# Reading a nanobody interface on a cyclic nucleotide-binding domain

The surface this nanobody covers spans helix, loop and strand, mixing charged side chains with hydrophobic ones. It belongs to a cyclic nucleotide-binding domain-containing protein from an Ignavibacteria bacterium. All structures and binding changes here are computed predictions, and none has been checked by experiment.

Target sequence: MFEKYTNSFLKDFNFESLLDKFTQKEFLSFKSGDIIFSENDDVKDIYFLLSGEVNLCKRKNKEETELITTVHAGDIIGFCDALTTKKHYNSAVVIKDTNTFAVDKNELYNVTSKNDEFNLWVLKYLSNRIQRLE

Starting nanobody: QVQLVESGGGLVQSGDSLRLSCTASGRSISSDYVGWYRQAPGKRRELVADISSEGRTKYADSVKGRFTISRDNTKDTVYLQMNSLKPEDTAVYYCNAFDLSTGVAYWGKGTQVTVSS

Predicted starting complex, target first:
Amino acid sequence: MFEKYTNSFLKDFNFESLLDKFTQKEFLSFKSGDIIFSENDDVKDIYFLLSGEVNLCKRKNKEETELITTVHAGDIIGFCDALTTKKHYNSAVVIKDTNTFAVDKNELYNVTSKNDEFNLWVLKYLSNRIQRLE
Amino acid sequence: QVQLVESGGGLVQSGDSLRLSCTASGRSISSDYVGWYRQAPGKRRELVADISSEGRTKYADSVKGRFTISRDNTKDTVYLQMNSLKPEDTAVYYCNAFDLSTGVAYWGKGTQVTVSS
């Protein structure tokens, strides 16, 4: 059962339509305590969260880690990194068992080059995230 | 209890064909988004082919024209017909069924396909 979130891909696409946009994709599950990716890793995949809870964290210094935000079903992680520096800005640490739909970054680039509906949704998603930072 | 069981794997020679089957018990997969994945030693698991609930198919570039995914919903079975097999196709092949209503993905335990030159 998906939880609904404002500005969620689950709200804006039916799931099968989203899955159809991507050829190189995989369903990955993570247990509490797993690290999906670490700060400064090269981006390989973008993760669409289907369920669970993940903390995005950044090291403040050699001994302290700062929680930047917590993400849930309907959120996408690694997305901005893939489109900019191609290195992960944060570490993604699983808090509750999490199911994801993972897309290879090159497949993401391929879809964004061809699909206006997805691109408009991306712009909306990013705009809303900027709005929440205010 | 939901179980996906893959079958049809084996050792074959380059150029041969194999047909993999994925059967479900514990629930119907007739409304699921179903895919075949493969994983070679030391490599990440990759999608080979998938089929939507309505029968739309997609294929990895490396297998287009050689592999065909299909489903028989009366048997709750999804097939992967693999023709013109190459040593590069050697991997464990996994069936994945994604329940569109719950967002839960089910994995089989895999079947080994080995293609010798």

Residues are numbered sequentially along each chain, not by an antibody scheme. Each step makes substitutions in the reference, the best design up to that point, and is compared with it. Substituted residues always belong to the nanobody.

## Step 1

Q: What follows from glutamate in place of Ser53 and asparagine in place of Tyr59, both in CDR2?

A: A large predicted loss, so the starting design remains the reference. Ser53 hydrogen-bonds to target Glu16 through both side chain and backbone, while Tyr59 only grazes target Thr23. The variant has no reliable pose. Repulsion between the new glutamate and Glu16 is a plausible cause, though neither substitution is tested alone.

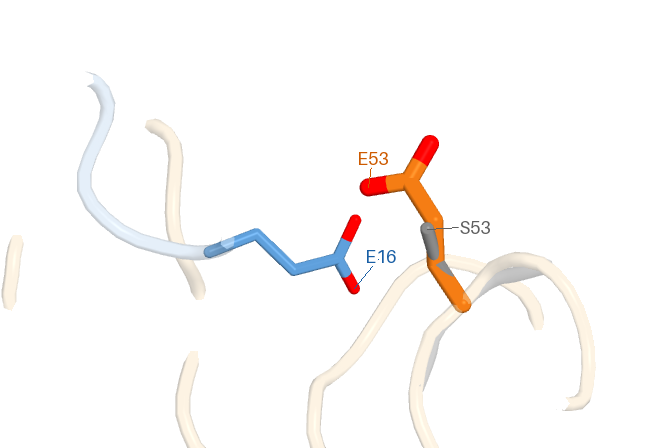
Glutamate (orange) in place of Ser53 (gray) beside target Glu16 (blue), with the variant overlaid on the reference pose. These views use one predicted model apiece and draw its polar contacts as dashes; only those that persist from model to model count as bonds in the text.

## Step 2

Q: How does the design fare with methionine in place of Tyr33 in CDR1 and phenylalanine in place of Leu100 in CDR3?

A: It ranks far lower and is dropped. Tyr33 lies against target Glu16, Leu19 and Lys25 and hydrogen-bonds to Asp20 and Lys25, while Leu100 touches target Phe15 and Glu16. The model cannot place the variant with confidence. Methionine lacks tyrosine's ring and hydroxyl, and phenylalanine may crowd leucine's space.

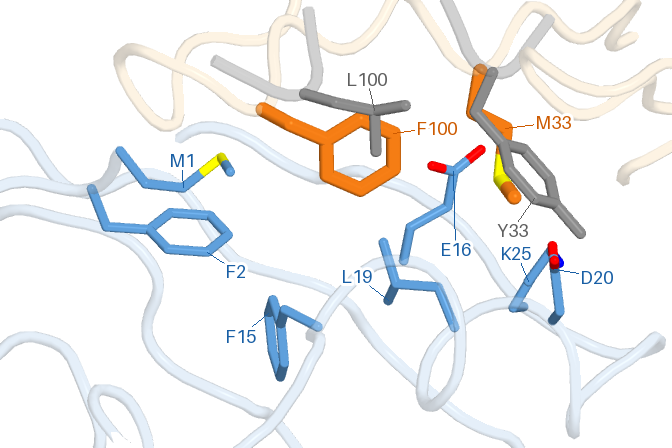
Methionine at 33 and phenylalanine at 100, with target Phe15, Glu16, Leu19, Asp20 and Lys25.

## Step 3

Q: What about alanine in place of Ser52 and glutamine in place of Arg56, both in CDR2?

A: The variant is much less likely to bind, by the model, and is set aside. Ser52 rests against target Glu16, and Arg56 forms salt bridges with target Glu16 and Asp20. No dependable pose emerges. Neutral glutamine cannot offset those acids, which may be the main cost.

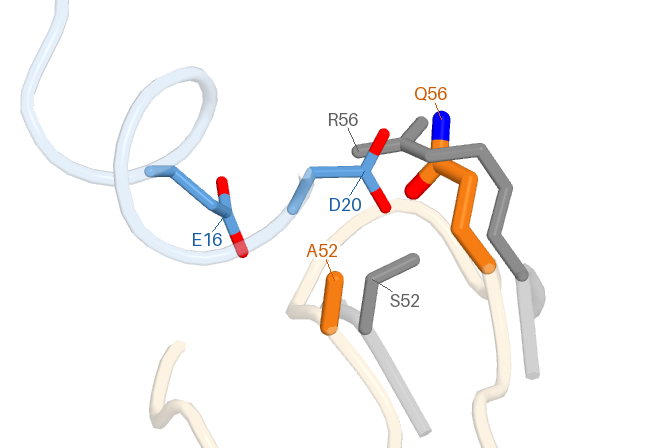
Alanine at 52 and glutamine at 56, with target Glu16 and Asp20.

## Step 4

Q: What comes of threonine in place of Ser53 in CDR2 and serine in place of Ala105 in CDR3?

A: A predicted gain, and both substitutions enter the reference. Thr53 keeps serine's hydrogen bonds to target Glu16 and now also packs against it, presumably through its extra methyl group. Ser105 touches target Phe27, as alanine does. The new contact points to threonine, but the pair shares the result.

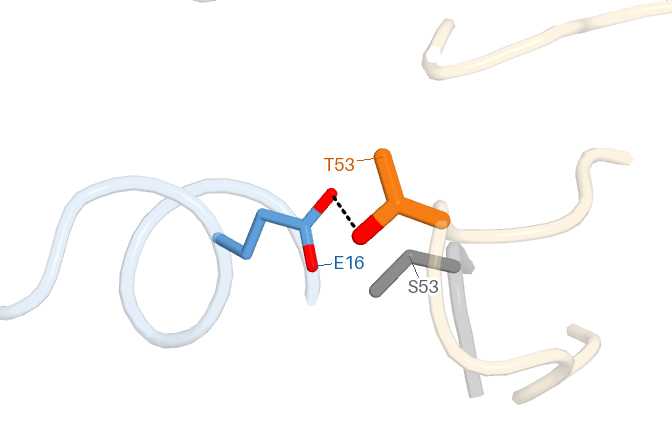
Threonine in place of Ser53, with target Glu16.

## Step 5

Q: How do phenylalanine in place of Tyr33 in CDR1 and arginine in place of Ser105 in CDR3 compare?

A: The pair underperforms badly in silico and is discarded. The resulting pose is too uncertain to read. Phenylalanine keeps the ring but lacks the hydroxyl that can bond to target Asp20, while arginine brings a long, charged chain to a spot beside target Phe27. Either could be responsible.

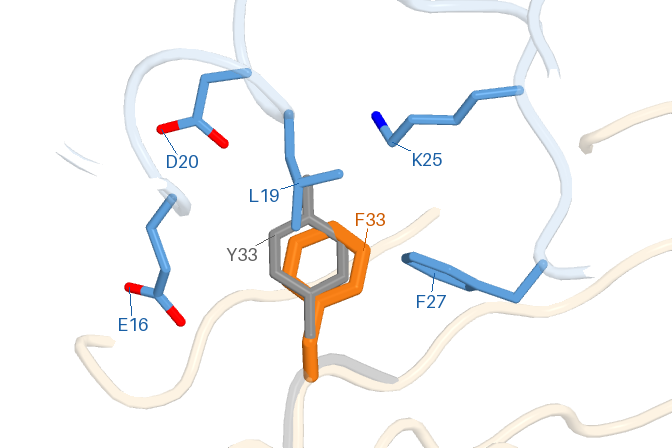
Phenylalanine at 33, overlaid on the reference pose, with target Glu16, Leu19, Asp20 and Lys25.

## Step 6

Q: What happens with tyrosine in place of Asp50 in CDR2 and aspartate in place of Leu100 in CDR3?

A: The predicted loss is large, and the reference stands. The nanobody docks differently. Asp50's salt bridge to target Lys25 is gone, and Tyr50 instead meets target Glu26 and hydrogen-bonds to the backbone of Phe27. Asp100 leaves leucine's site by target Phe15 and Glu16, merely brushing Met1 and Phe2. An acid probably suits neither that aromatic ring nor the neighboring glutamate.

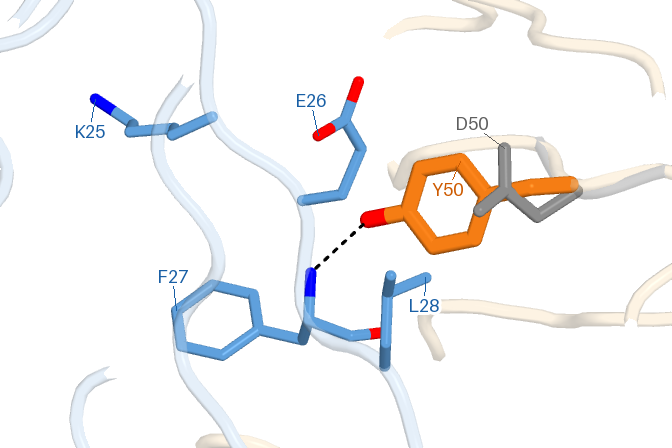
Tyrosine at 50 with target Lys25, Glu26 and Phe27, the reference nanobody overlaid on the variant's pose.

## Step 7

Q: What is the effect of tyrosine in place of Glu54 in CDR2 and phenylalanine in place of Gly103 in CDR3?

A: The design ranks far higher and becomes the reference. Glu54 hardly reaches target Glu16, whereas Tyr54 packs against it and hydrogen-bonds to target Asp20. Gly103 only skims target Leu50 and Asn99, but Phe103 settles against both, and against Leu10 and Phe15. Removing an acid from an acidic neighborhood and covering a hydrophobic patch may each help. The predicted gain comes even though the nanobody's Arg56 loses its salt bridge to target Glu16.

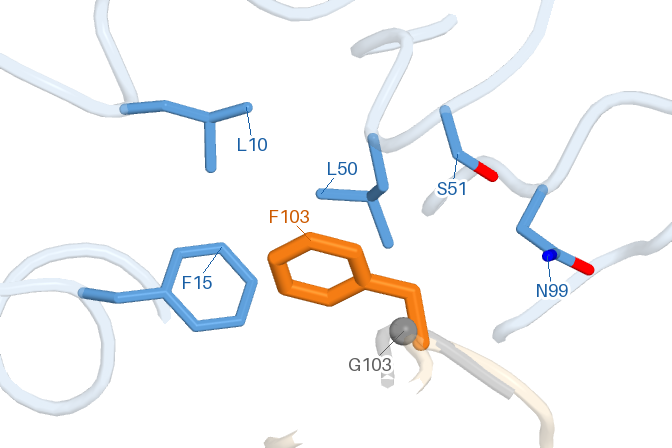
Phenylalanine in place of Gly103, with target Leu10, Phe15, Leu50 and Asn99.

## Step 8

Q: Where do lysine in place of Arg56 in CDR2 and tryptophan in place of Ser105 in CDR3 leave the design?

A: It ranks lower, so neither is kept. Lys56 still touches target Asp20 but lacks arginine's salt bridge, which the nanobody's Lys58 takes up while also nearing the like-charged target Lys25. Ser105 has only marginal contact with target Phe27, whereas Trp105 spreads over Phe27, Leu28, Ser29 and Asn99.

Meanwhile framework Tyr37 and Leu47 lose their packing on target Glu26 and Lys25, and Arg44 loses its salt bridge to target Asp104. The bulky ring may gain local contact by nudging the framework away.

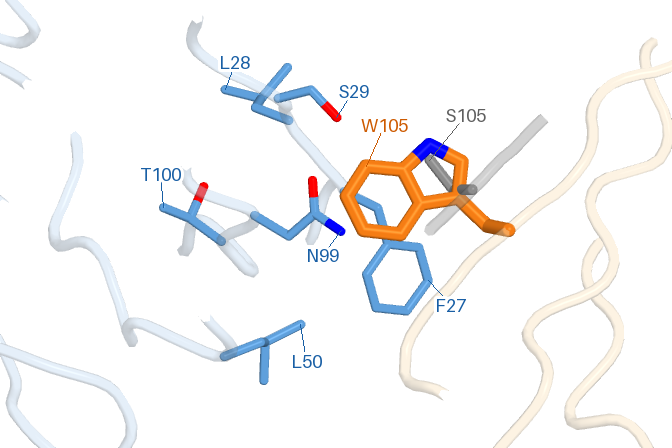
Tryptophan at 105, with target Phe27, Leu28, Ser29 and Asn99.

## Step 9

Q: What results from glutamate in place of Asn96 and leucine in place of Phe98, both in CDR3?

A: The variant heavily underperforms the reference in silico and goes no further. Phe98 contacts target Phe15, Phe27 and Leu50, but the smaller leucine no longer reaches Leu50. Glu96 presses on target Phe27, which asparagine scarcely touches, and framework Trp107 loses contact with target Glu26. Thinner hydrophobic packing and a charge against an aromatic ring could both contribute.

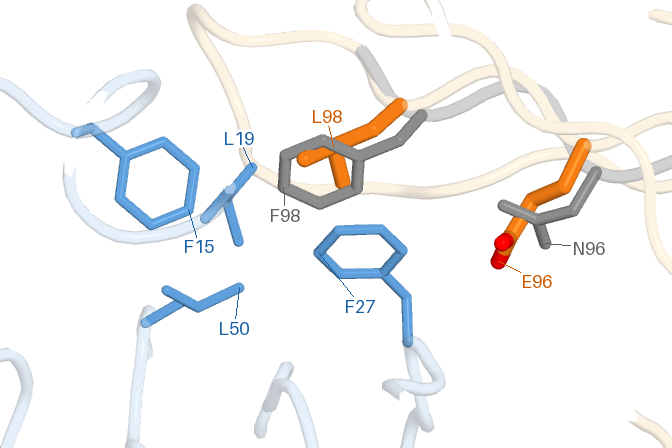
Glutamate at 96 and leucine at 98, with target Phe15, Phe27 and Leu50.

## Step 10

Q: How does the model treat arginine in place of Lys58 in CDR2 and lysine in place of Val104 in CDR3?

A: It predicts a large loss, leaving the reference unchanged. Lys58 lies against target Asp20 and Thr23, and Arg58 hydrogen-bonds to the Asp20 backbone and to Thr23. Position 104 barely meets target Asn99 either way. Framework Leu47 loses its packing on target Lys25, but the contacts do not explain so steep a drop.

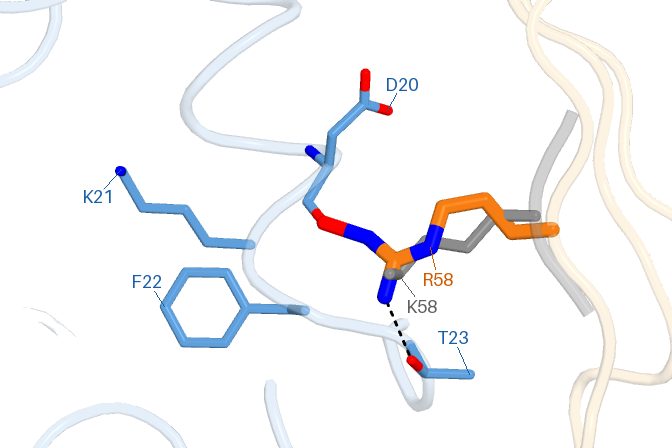
Arginine at 58, with target Asp20, Phe22 and Thr23.

## Step 11

Q: What do tyrosine in place of Lys58 in CDR2 and alanine in place of Ser105 in CDR3 bring?

A: A design less likely to bind, by the model, which is not carried forward. Tyr58 touches target Thr23 and hydrogen-bonds to its backbone, but gives up lysine's contact with target Asp20. Ala105, the starting residue, sits closer to target Phe27 than serine does. Losing the Asp20 contact may matter, though the evidence is thin.

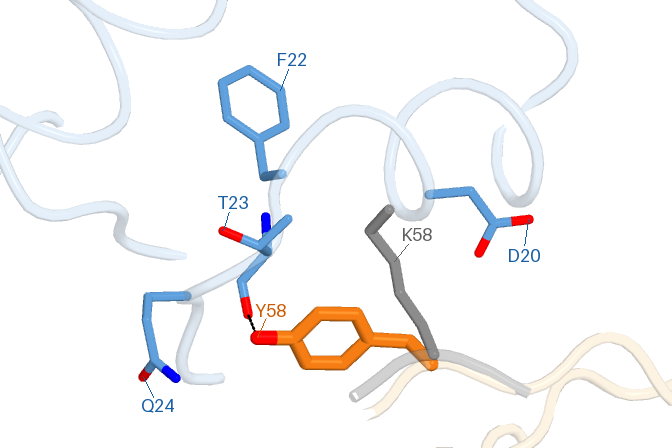
Tyrosine at 58, with target Asp20, Thr23 and Gln24.

## Step 12

Q: What follows from glutamate in place of Tyr33 in CDR1 and glutamate in place of Asp50 in CDR2?

A: The design ranks far lower and is rejected, with no trustworthy pose. Glu33 would put an acid where tyrosine meets target Glu16, Leu19 and Asp20. Asp50 pairs with target Lys25 but already sits near Asp20, so a longer acid might upset that balance.

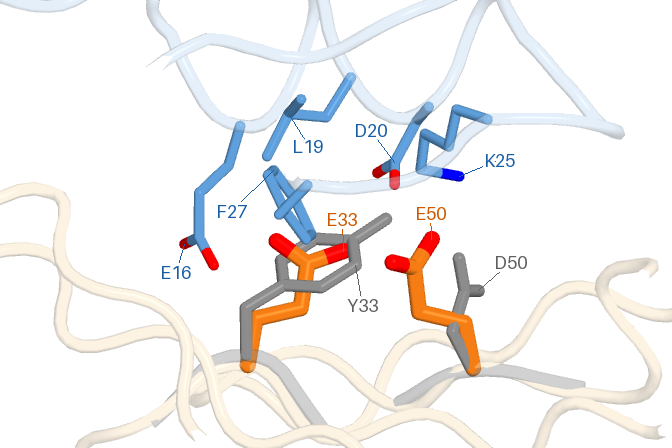
Glutamates at 33 and 50, overlaid on the reference pose, with target Glu16, Asp20 and Lys25.

## Step 13

Q: How do valine in place of Thr53 in CDR2 and proline in place of Phe103 in CDR3 perform?

A: They give a large predicted loss, and the reference holds. Valine resembles threonine in shape but has no hydroxyl, and only the backbone hydrogen bond to target Glu16 survives. Pro103 touches target Leu50 and Ser51 and makes a backbone hydrogen bond to Asn99, but misses Leu10 and Phe15. That bond, and another gained between the nanobody's Tyr33 and target Lys25, apparently cannot compensate.

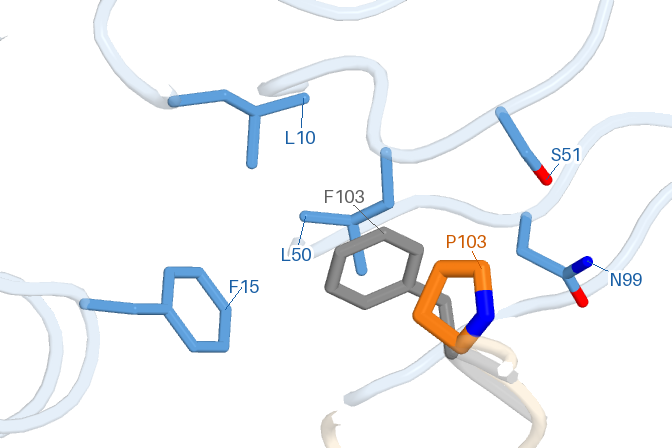
Proline at 103, with target Leu10, Phe15, Leu50, Ser51 and Asn99.

## Step 14

Q: What about asparagine in place of Tyr33 in CDR1 and tyrosine in place of Phe98 in CDR3?

A: The pair underperforms by a wide margin in silico and is left behind. The model finds no convincing pose. Asparagine is probably too short to span target Glu16, Leu19 and Lys25 as Tyr33 does, and Tyr98 would bring a hydroxyl among the hydrophobic target Phe15, Phe27 and Leu50.

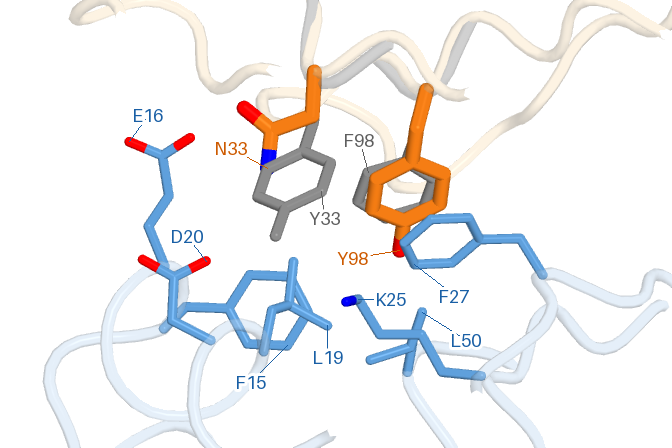
Asparagine at 33 and tyrosine at 98, overlaid on the reference pose, with target Phe15, Leu19, Lys25, Phe27 and Leu50.

## Step 15

Q: What comes of histidine in place of Tyr54 in CDR2 and lysine in place of Ser105 in CDR3?

A: Binding is far less likely, by the model, so neither substitution is adopted. The variant's placement is uncertain. Histidine may be too short to reproduce tyrosine's contacts with target Glu16 and Asp20. Lysine, like arginine in step 5, puts a long, charged chain near target Phe27.

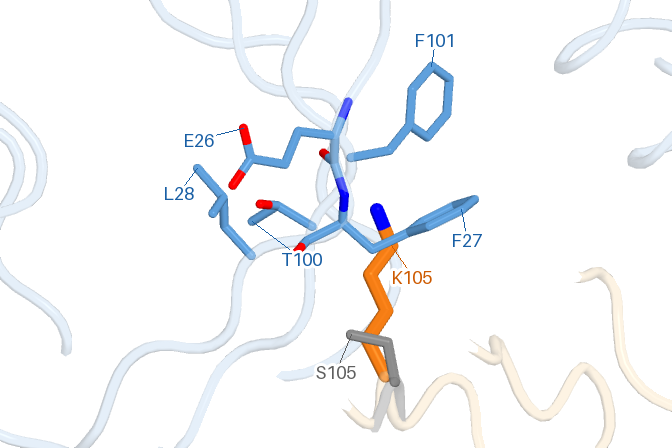
Lysine at 105, overlaid on the reference pose, with target Glu26, Phe27 and Leu28.

## What the target wants

The best design is the reference from step 7, carrying Thr53, Tyr54, Phe103 and Ser105. It ranks far higher than the start, with a confidently predicted interface.

Final nanobody: QVQLVESGGGLVQSGDSLRLSCTASGRSISSDYVGWYRQAPGKRRELVADISTYGRTKYADSVKGRFTISRDNTKDTVYLQMNSLKPEDTAVYYCNAFDLSTFVSYWGKGTQVTVSS

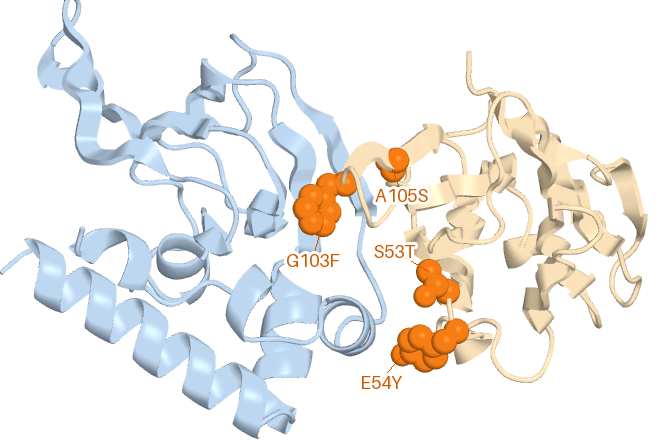
The final complex, with the target pale blue, the nanobody pale orange and side chains that differ from the start as orange spheres.

Because substitutions come in pairs, single-position preferences are inferences. Around the target's acidic Glu16 and Asp20, the predictions favor hydrogen-bond donors and positive charge: Tyr33, Thr53, Tyr54, Arg56 and Lys58, with Leu100 packing alongside. Every variant lacking Tyr33 loses a reliable pose.

Over the patch formed by target Leu10, Phe15, Phe27 and Leu50, they favor nonpolar aromatic rings at nanobody positions 98 and 103, with a small residue at 105. Target Lys25 pairs with the nanobody's short, acidic Asp50. Framework Tyr37, Arg44, Arg45, Leu47 and Trp107 are never varied, but they complete the modelled interface through target Gln24, Lys25, Glu26, Asp45 and Asp104.

The predictions argue against added acids near target Glu16 and Asp20, smaller or more polar replacements for the CDR3 phenylalanines, long or bulky side chains at nanobody position 105, and new contacts that come at the framework's expense.